Mutations in a helical minibinder against a Eubacteriales protein-tyrosine-phosphatase

A phenylalanine, exposed on a helix beside a tryptophan, marked the site on this protein-tyrosine-phosphatase from Eubacteriales. The binder had 79 residues and met the site with two helices. Nothing was tested at the bench: all structures and effects on binding were computed.

Target sequence (possibly one domain of the protein): MKILIVCSSNTCRSPYAEFIFKRLVSESDILKKNIESVTSSAVFNQSRAMHPKTYALLLEEGFAKEELDAFKPDFILKDRKKFDEADVIIGMGYLQWFLLPFKYKKKYVNLSKAAIGKNINIPDPFYRKSMDFYKKTMDVIKTYLIVYAEKLEKEFSKKD

Starting binder: DELEEELKKIIISFQNAKQAAHKMVDELDEMIKKLGGSNKKERKRLEKMIEILENVSEELEKEQDRLMEDFPEYKEEKQ

A model of the two together, with the target as the first chain:
């Protein structure tokens, strides 16, 4: 199963989500067997690098500097391969669905819908100076990813 | 449908406006870094400009979200 996580610019929310979900997969024997890849990209524009606040939070979460430094933002208009190959495209809200080309919409689910069965927009923390707001946004993402990982473990356990 | 395409153009325009505001914030932040610590009055002026742009970006996001609530898929999920 190939999972692609998207936000508008692939600098704040989706890089955080990619690293957190990769860790959740690596910590589960059943997810490791069934999840082929976890990647991220953008649906609106190309960014240069991971946002410094996301970088700082991931360092606090214990990710190695070297793996964070290796991250390069991506964008659908530069490389569609991740979108073509994805089995599931996970976005932050209705905006990512709306910006997504029509042919990929059938693979799309909001992270909140995947986790708790409801569509709740995860706001873009990029436009605010508050580190508290930024961290709360990422904590919501992490909480949803934990719930989603647990659901996938149950689903894959039934198949095994 | 034609209505959905026009709404998409408006949503894209809101996203472009947020990005333009962010580019201005980046430029102002670079100017603040170059000022150093001794120019408090000019630094406060630039910080005020950043605050205004951040507020504009927040209001644009709220209106973008409200506009998207009018789509049938979004309304269906809220019920």
């Amino acid at each position: 199963m190939k999972i692609l996580i998207v936000c508008s610019s692939n600098t704040c929310r989706s890089p955080y989500a990619e690293f957190i979900f990769k860790r959740l997969v690596s910590e589960s024997d059943i997810l490791k067997k069934n999840i082929e890849s976890v990647t991220s990209s953008a649906v609106f524009n190309q960014s240069r690098a991971m946002h410094p606040k996301t970088y700082a939070l991931l360092l606090e979460e214990g990710f190695a500097k070297e793996e964070l430094d290796a991250f390069k933002p991506d964008f659908i208009l530069k490389d569609r391969k991740k979108f073509d190959e994805a089995d599931v495209i996970i976005g932050m809200g209705y905006l990512q669905w709306f910006l997504l080309p029509f042919k990929y919409k059938k693979k799309y689910v909001n992270l909140s819908k995947a986790a708790i069965g409801k569509n709740i927009n995860i706001p873009d923390p990029f436009y605010r100076k508050s580190m508290d707001f930024y961290k709360k946004t990422m904590d919501v993402i992490k909480t949803y990813l934990i719930v989603y990982a647990e659901k996938l473990e149950k689903e894959f356990s039934k198949k095994d | 449908d034609e209505l959905e395409e026009e709404l998409k153009k408006i949503i894209i325009s809101f996203q472009n406006a947020k990005q333009a505001a962010h580019k201005m914030v980046d430029e102002l932040d670079e100017m603040i870094k170059k000022l150093g610590g001794s120019n408090k009055k000019e630094r406060k002026r630039l910080e005020k400009m950043i605050e205004i742009l951040e507020n504009v970006s927040e209001e644009l996001e709220k209106e973008q979200d409200r506009l998207m609530e009018d789509f049938p898929e979004y309304k269906e999920e809220k019920q």

That phenylalanine, F98, formed a hydrophobic patch with Y94, L95 and W97, while another stretch of the target offered F126, Y127, R128 and K129. Below, F44 and all residues numbered above 79 belong to the target, and all mutations are in the binder.

1. I10V and H22Q in helix 1, with M68S in helix 2, weakened the modelled interaction. H22 had rested against F126 and Y127, and M68 against Y94 and L95, while I10 had no lasting target contact. The variant could not be placed reliably, leaving the cause unresolved.

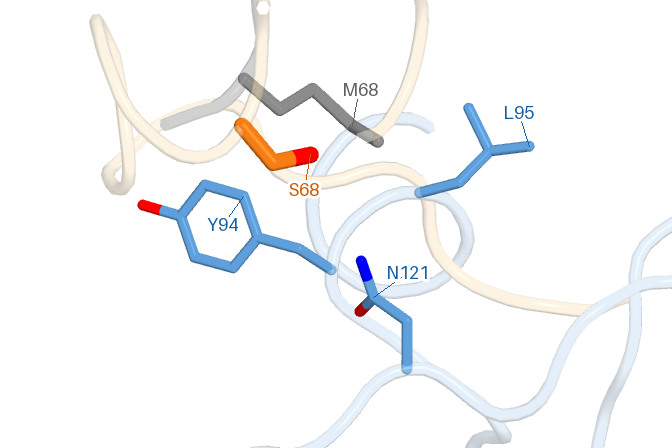
M68S overlaid on the earlier pose near target Y94, L95 and N121, with the old side chain gray, the new one orange and target residues blue. Each close-up shows one of several predicted models, with close polar atoms joined by dashes; the text counts only contacts that most of the models share.

2. E58D and E77S, both in helix 2, left the prediction about level. The shorter D58 kept the salt bridge to R128 but stopped packing against it, and S77 gave up a salt bridge to K113, which therefore seemed dispensable. The starting design was retained.

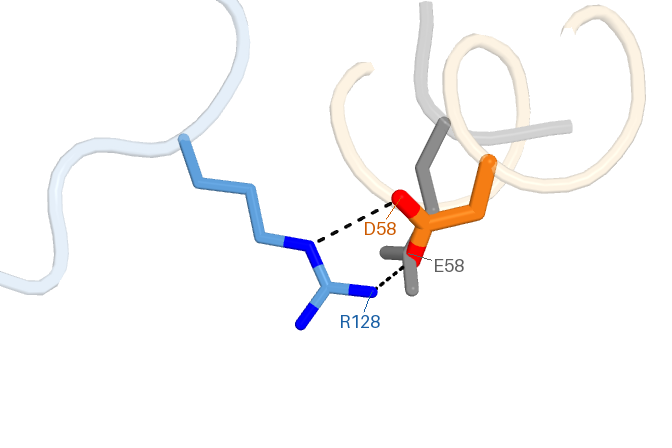
E58D beside target R128.

3. L7W in helix 1 and E73I in helix 2 were predicted to be tolerated, without gain, and were not kept. L7 had only grazed F98, and E73 had leaned on W97; neither replacement held a steady contact. A new salt bridge from binder D65 to R128 may have offset the one that E58 lost.

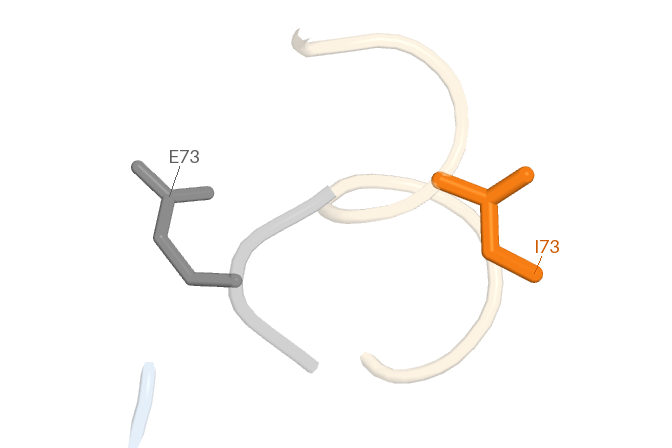
E73I, with the old binder overlaid on the new pose and no target residue near enough to draw.

4. With K18M in helix 1 and E58I in helix 2, the variant came out ahead in the prediction and became the best design so far. M18 lay against Y127 as lysine had, and I58 stayed against R128 without the salt bridge. Nonpolar side chains may suit the tyrosine ring and arginine's hydrocarbon stem, though neither mutation was tested alone.

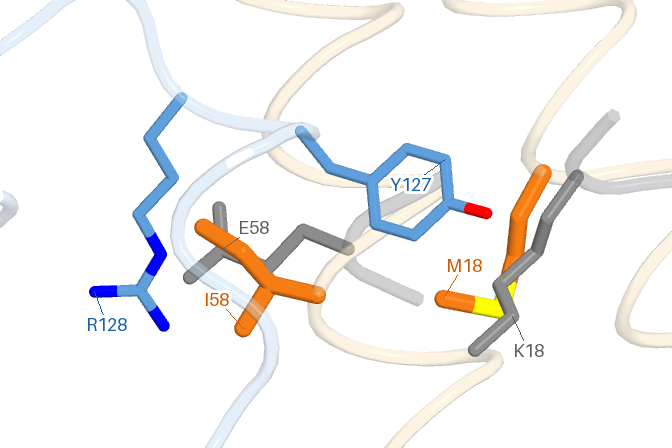
E58I and K18M with target Y127 and R128.

5. L7V and M68S made no appreciable difference to the modelled interaction and were set aside. V7 settled against F98, which leucine had only brushed. S68 still reached Y94 and F98 but lost L95, perhaps compensated by additions such as a hydrogen bond from binder Q15 to Y127.

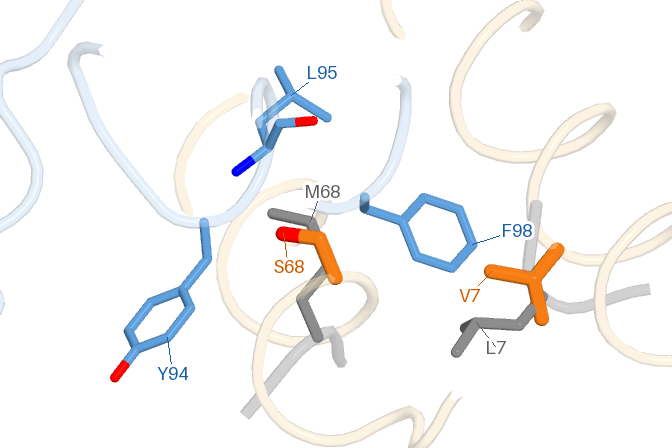
M68S and L7V with target Y94, L95 and F98.

6. The helix 2 pair S57V and Q64W was predicted to be severely damaging. S57 had sat against Y127 and Q64 against L95. Larger side chains might not fit there, but without a trustworthy pose this remained a guess.

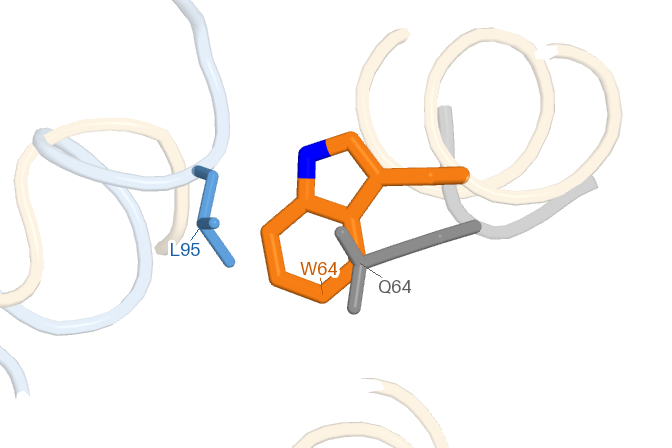
Q64W overlaid on the earlier pose near target L95.

7. I11L and Q15E in helix 1, with P72F in helix 2, made the modelled interaction much stronger, and all were carried forward. L11 touched L95 as well as F98. E15 kept F44, lost L95 and hydrogen-bonded to Y127, despite the nearby negative charge of D124. Where proline had made no steady contact, F72 met Y94, W97 and F98. Binder E4 also gained W97, F98 and a salt bridge to K105, while E73 and Y74 left the patch. Added aromatic packing and removal of a helix-disrupting proline were plausible reasons, but credit could not be divided.

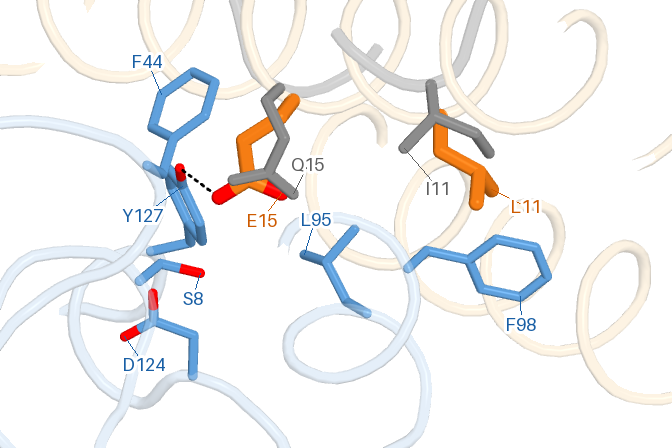
Q15E and I11L among target S8, F44, L95, F98, D124 and Y127.

8. Carrying I58L, Q64K and F71R in helix 2, this variant was expected to be a much weaker binder than the best design so far. I58 had contacted R128, Q64 had contacted L95, and F71 had covered W97 and F98. No dependable pose emerged, although positive charges beside a hydrophobic patch were a possible liability.

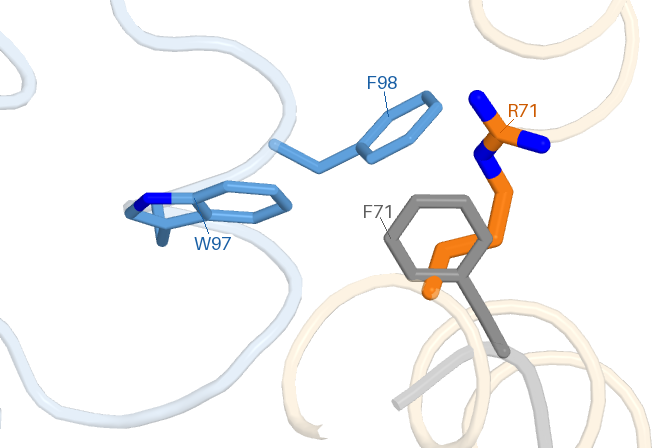
F71R with target W97 and F98.

9. K8R and H22Q, both in helix 1, were predicted to be advantageous and joined the best design so far. K8 had touched F98 and L99; R8 lost L99 but stayed on F98 and hydrogen-bonded to its backbone. Q22 preserved histidine's contacts with F126 and Y127. Arginine's guanidinium is a good donor to backbone carbonyls, which may have helped, though its effect was not isolated.

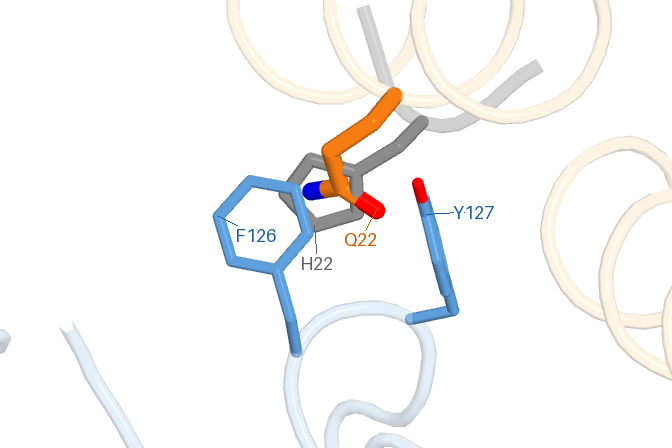
H22Q against target F126 and Y127.

10. N55E and M68S, in helix 2, came out even in the prediction and were not adopted. Position 55 had no steady contact either way. S68 stayed on Y94 and exchanged packing against L95 and F98 for a hydrogen bond to the L95 backbone. New contacts from binder I12 to F44 and E69 to Y94 may have balanced the loss of the E4 salt bridge and R8 hydrogen bond.

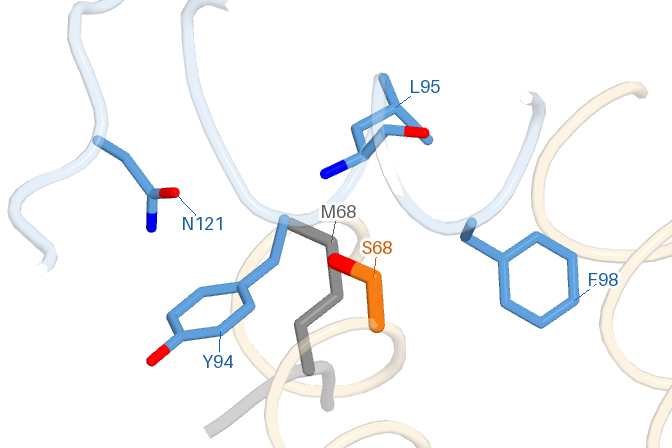
M68S with target Y94, L95, F98 and N121.

11. Combining E4L in helix 1 with M68S and F71Y left the variant far behind in the prediction. L4 retained W97 and F98 but could not pair with K105, S68 lost L95, and Y71 kept phenylalanine's partners. Binder F72 also slipped off F98, suggesting a looser fit over the aromatic patch.

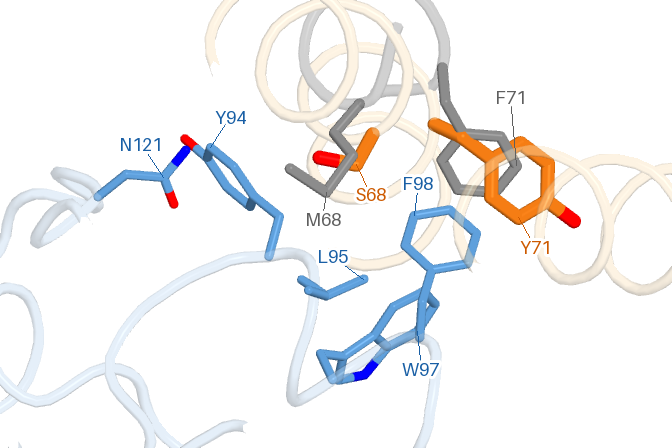
M68S and F71Y with target Y94, L95, W97, F98 and N121.

12. After D29N in helix 1 and S57V and I58V in helix 2, the modelled interaction got weaker. N29 lost the salt bridge to K129 and the smaller V58 no longer held R128, while V57 remained on Y127. Binder E61 also lost P123 and its hydrogen bond to the D124 backbone. Any of these losses could have contributed.

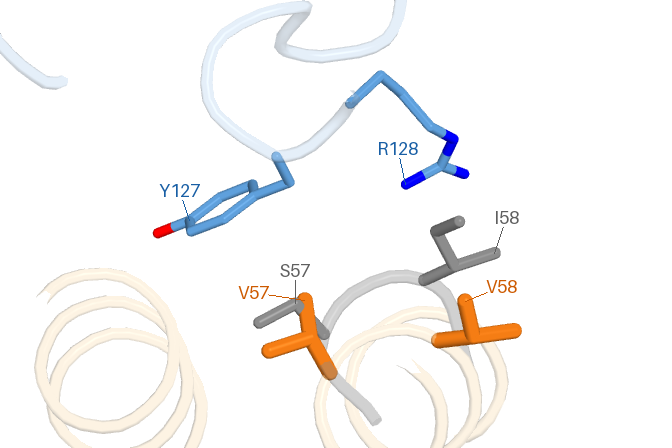
S57V and I58V with target Y127 and R128.

13. E4L and M68S, this time without F71Y, were predicted to be highly damaging. L4 touched only F98, S68 lost L95, and binder F71 and F72 lost W97 and F98, respectively. Since M68S had been tolerated in variants 5 and 10, suspicion fell on E4L, alone or in combination. The missing K105 salt bridge was an incomplete explanation, because variant 10 had lost it too.

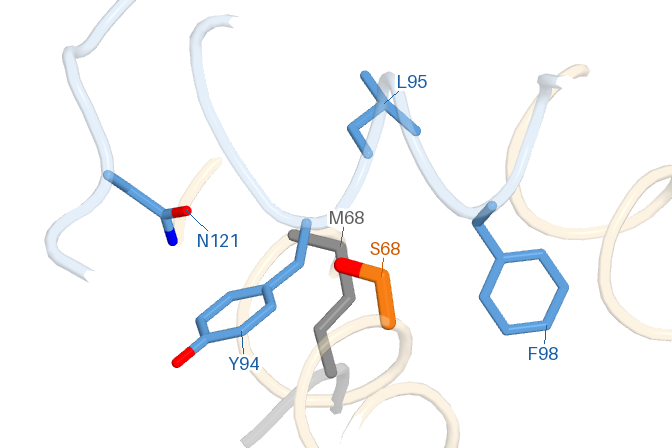
M68S near target Y94, L95, F98 and N121.

14. Q22I with I58D gave what was expected to be a far weaker binder. I22 still met F126 and Y127, and D58 replaced packing against R128 with a salt bridge. Nearby, binder S57 left Y127, and E61 lost P123 and the D124 backbone. The charge pair apparently could not compensate, though isoleucine at 22 may also have been costly.

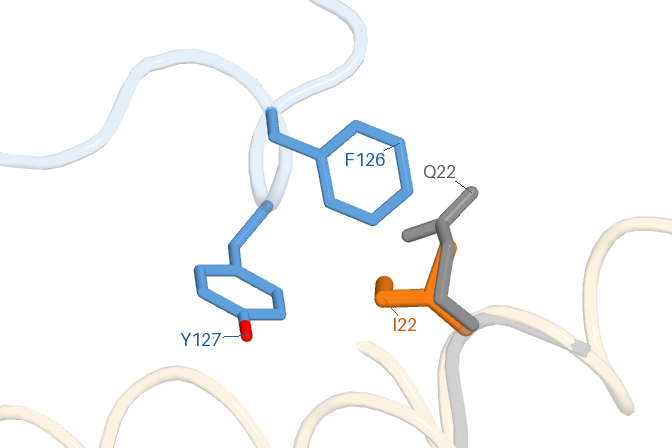
Q22I against target F126 and Y127.

15. E4R and S57D sharply weakened the modelled interaction. E4 had paired with K105 and touched W97 and F98, while S57 had adjoined Y127. Repulsion from K105 and burial of an acid against the tyrosine were both conceivable, but the pose was too uncertain to tell.

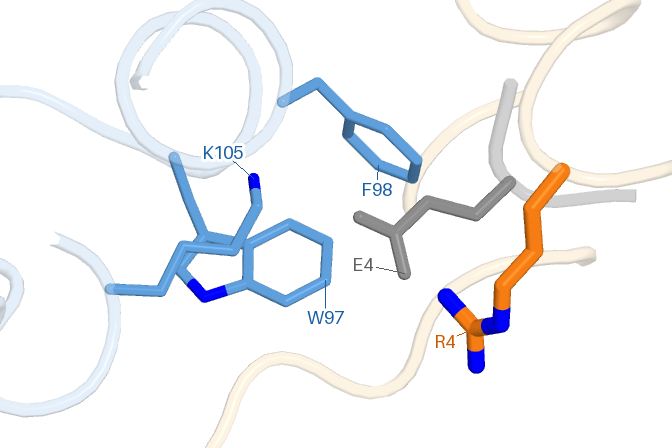
E4R overlaid on the earlier pose near target W97, F98 and K105.

16. The variant with L11E and M68Y fell far behind in the prediction. L11 had rested on F98, and M68 on Y94, L95 and F98. No convincing placement was found; the patch may have been ill suited to a carboxylate, a rigid ring replacing flexible methionine, or both.

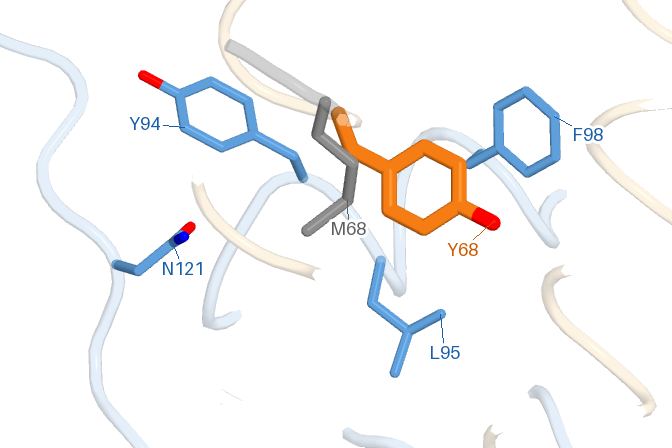
M68Y with target Y94, L95, F98 and N121.

The best design overall was variant 9, carrying K8R, I11L, Q15E, K18M, H22Q, E58I and P72F. Its interface was modelled with confidence, and it came out far ahead of the start in the prediction.

Final binder: DELEEELRKILISFENAMQAAQKMVDELDEMIKKLGGSNKKERKRLEKMIEILENVSIELEKEQDRLMEDFFEYKEEKQ

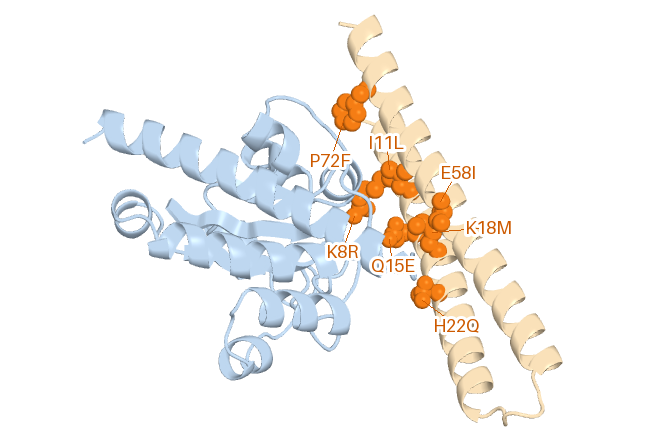
The final complex, with the target pale blue, the binder pale orange and side chains that differ from the start as orange spheres.

The predictions favored nonpolar cover for target Y94, L95, W97 and F98, supplied by binder L11, F71 and F72 and edged by E4 and R8. M68 contributed contacts, although serine was tolerated there in some combinations. Around target F126, Y127 and R128, they favored nonpolar M18 and I58, polar Q22 and small S57, with E15 hydrogen-bonding to Y127, E61 holding the D124 backbone and D29 pairing with K129. They disfavored combinations that replaced E4, put charge at 11 or 71, exchanged S57 or Q64 for bulkier or charged residues, or shortened I58. Because mutations always came in groups, each single-position preference remained an inference.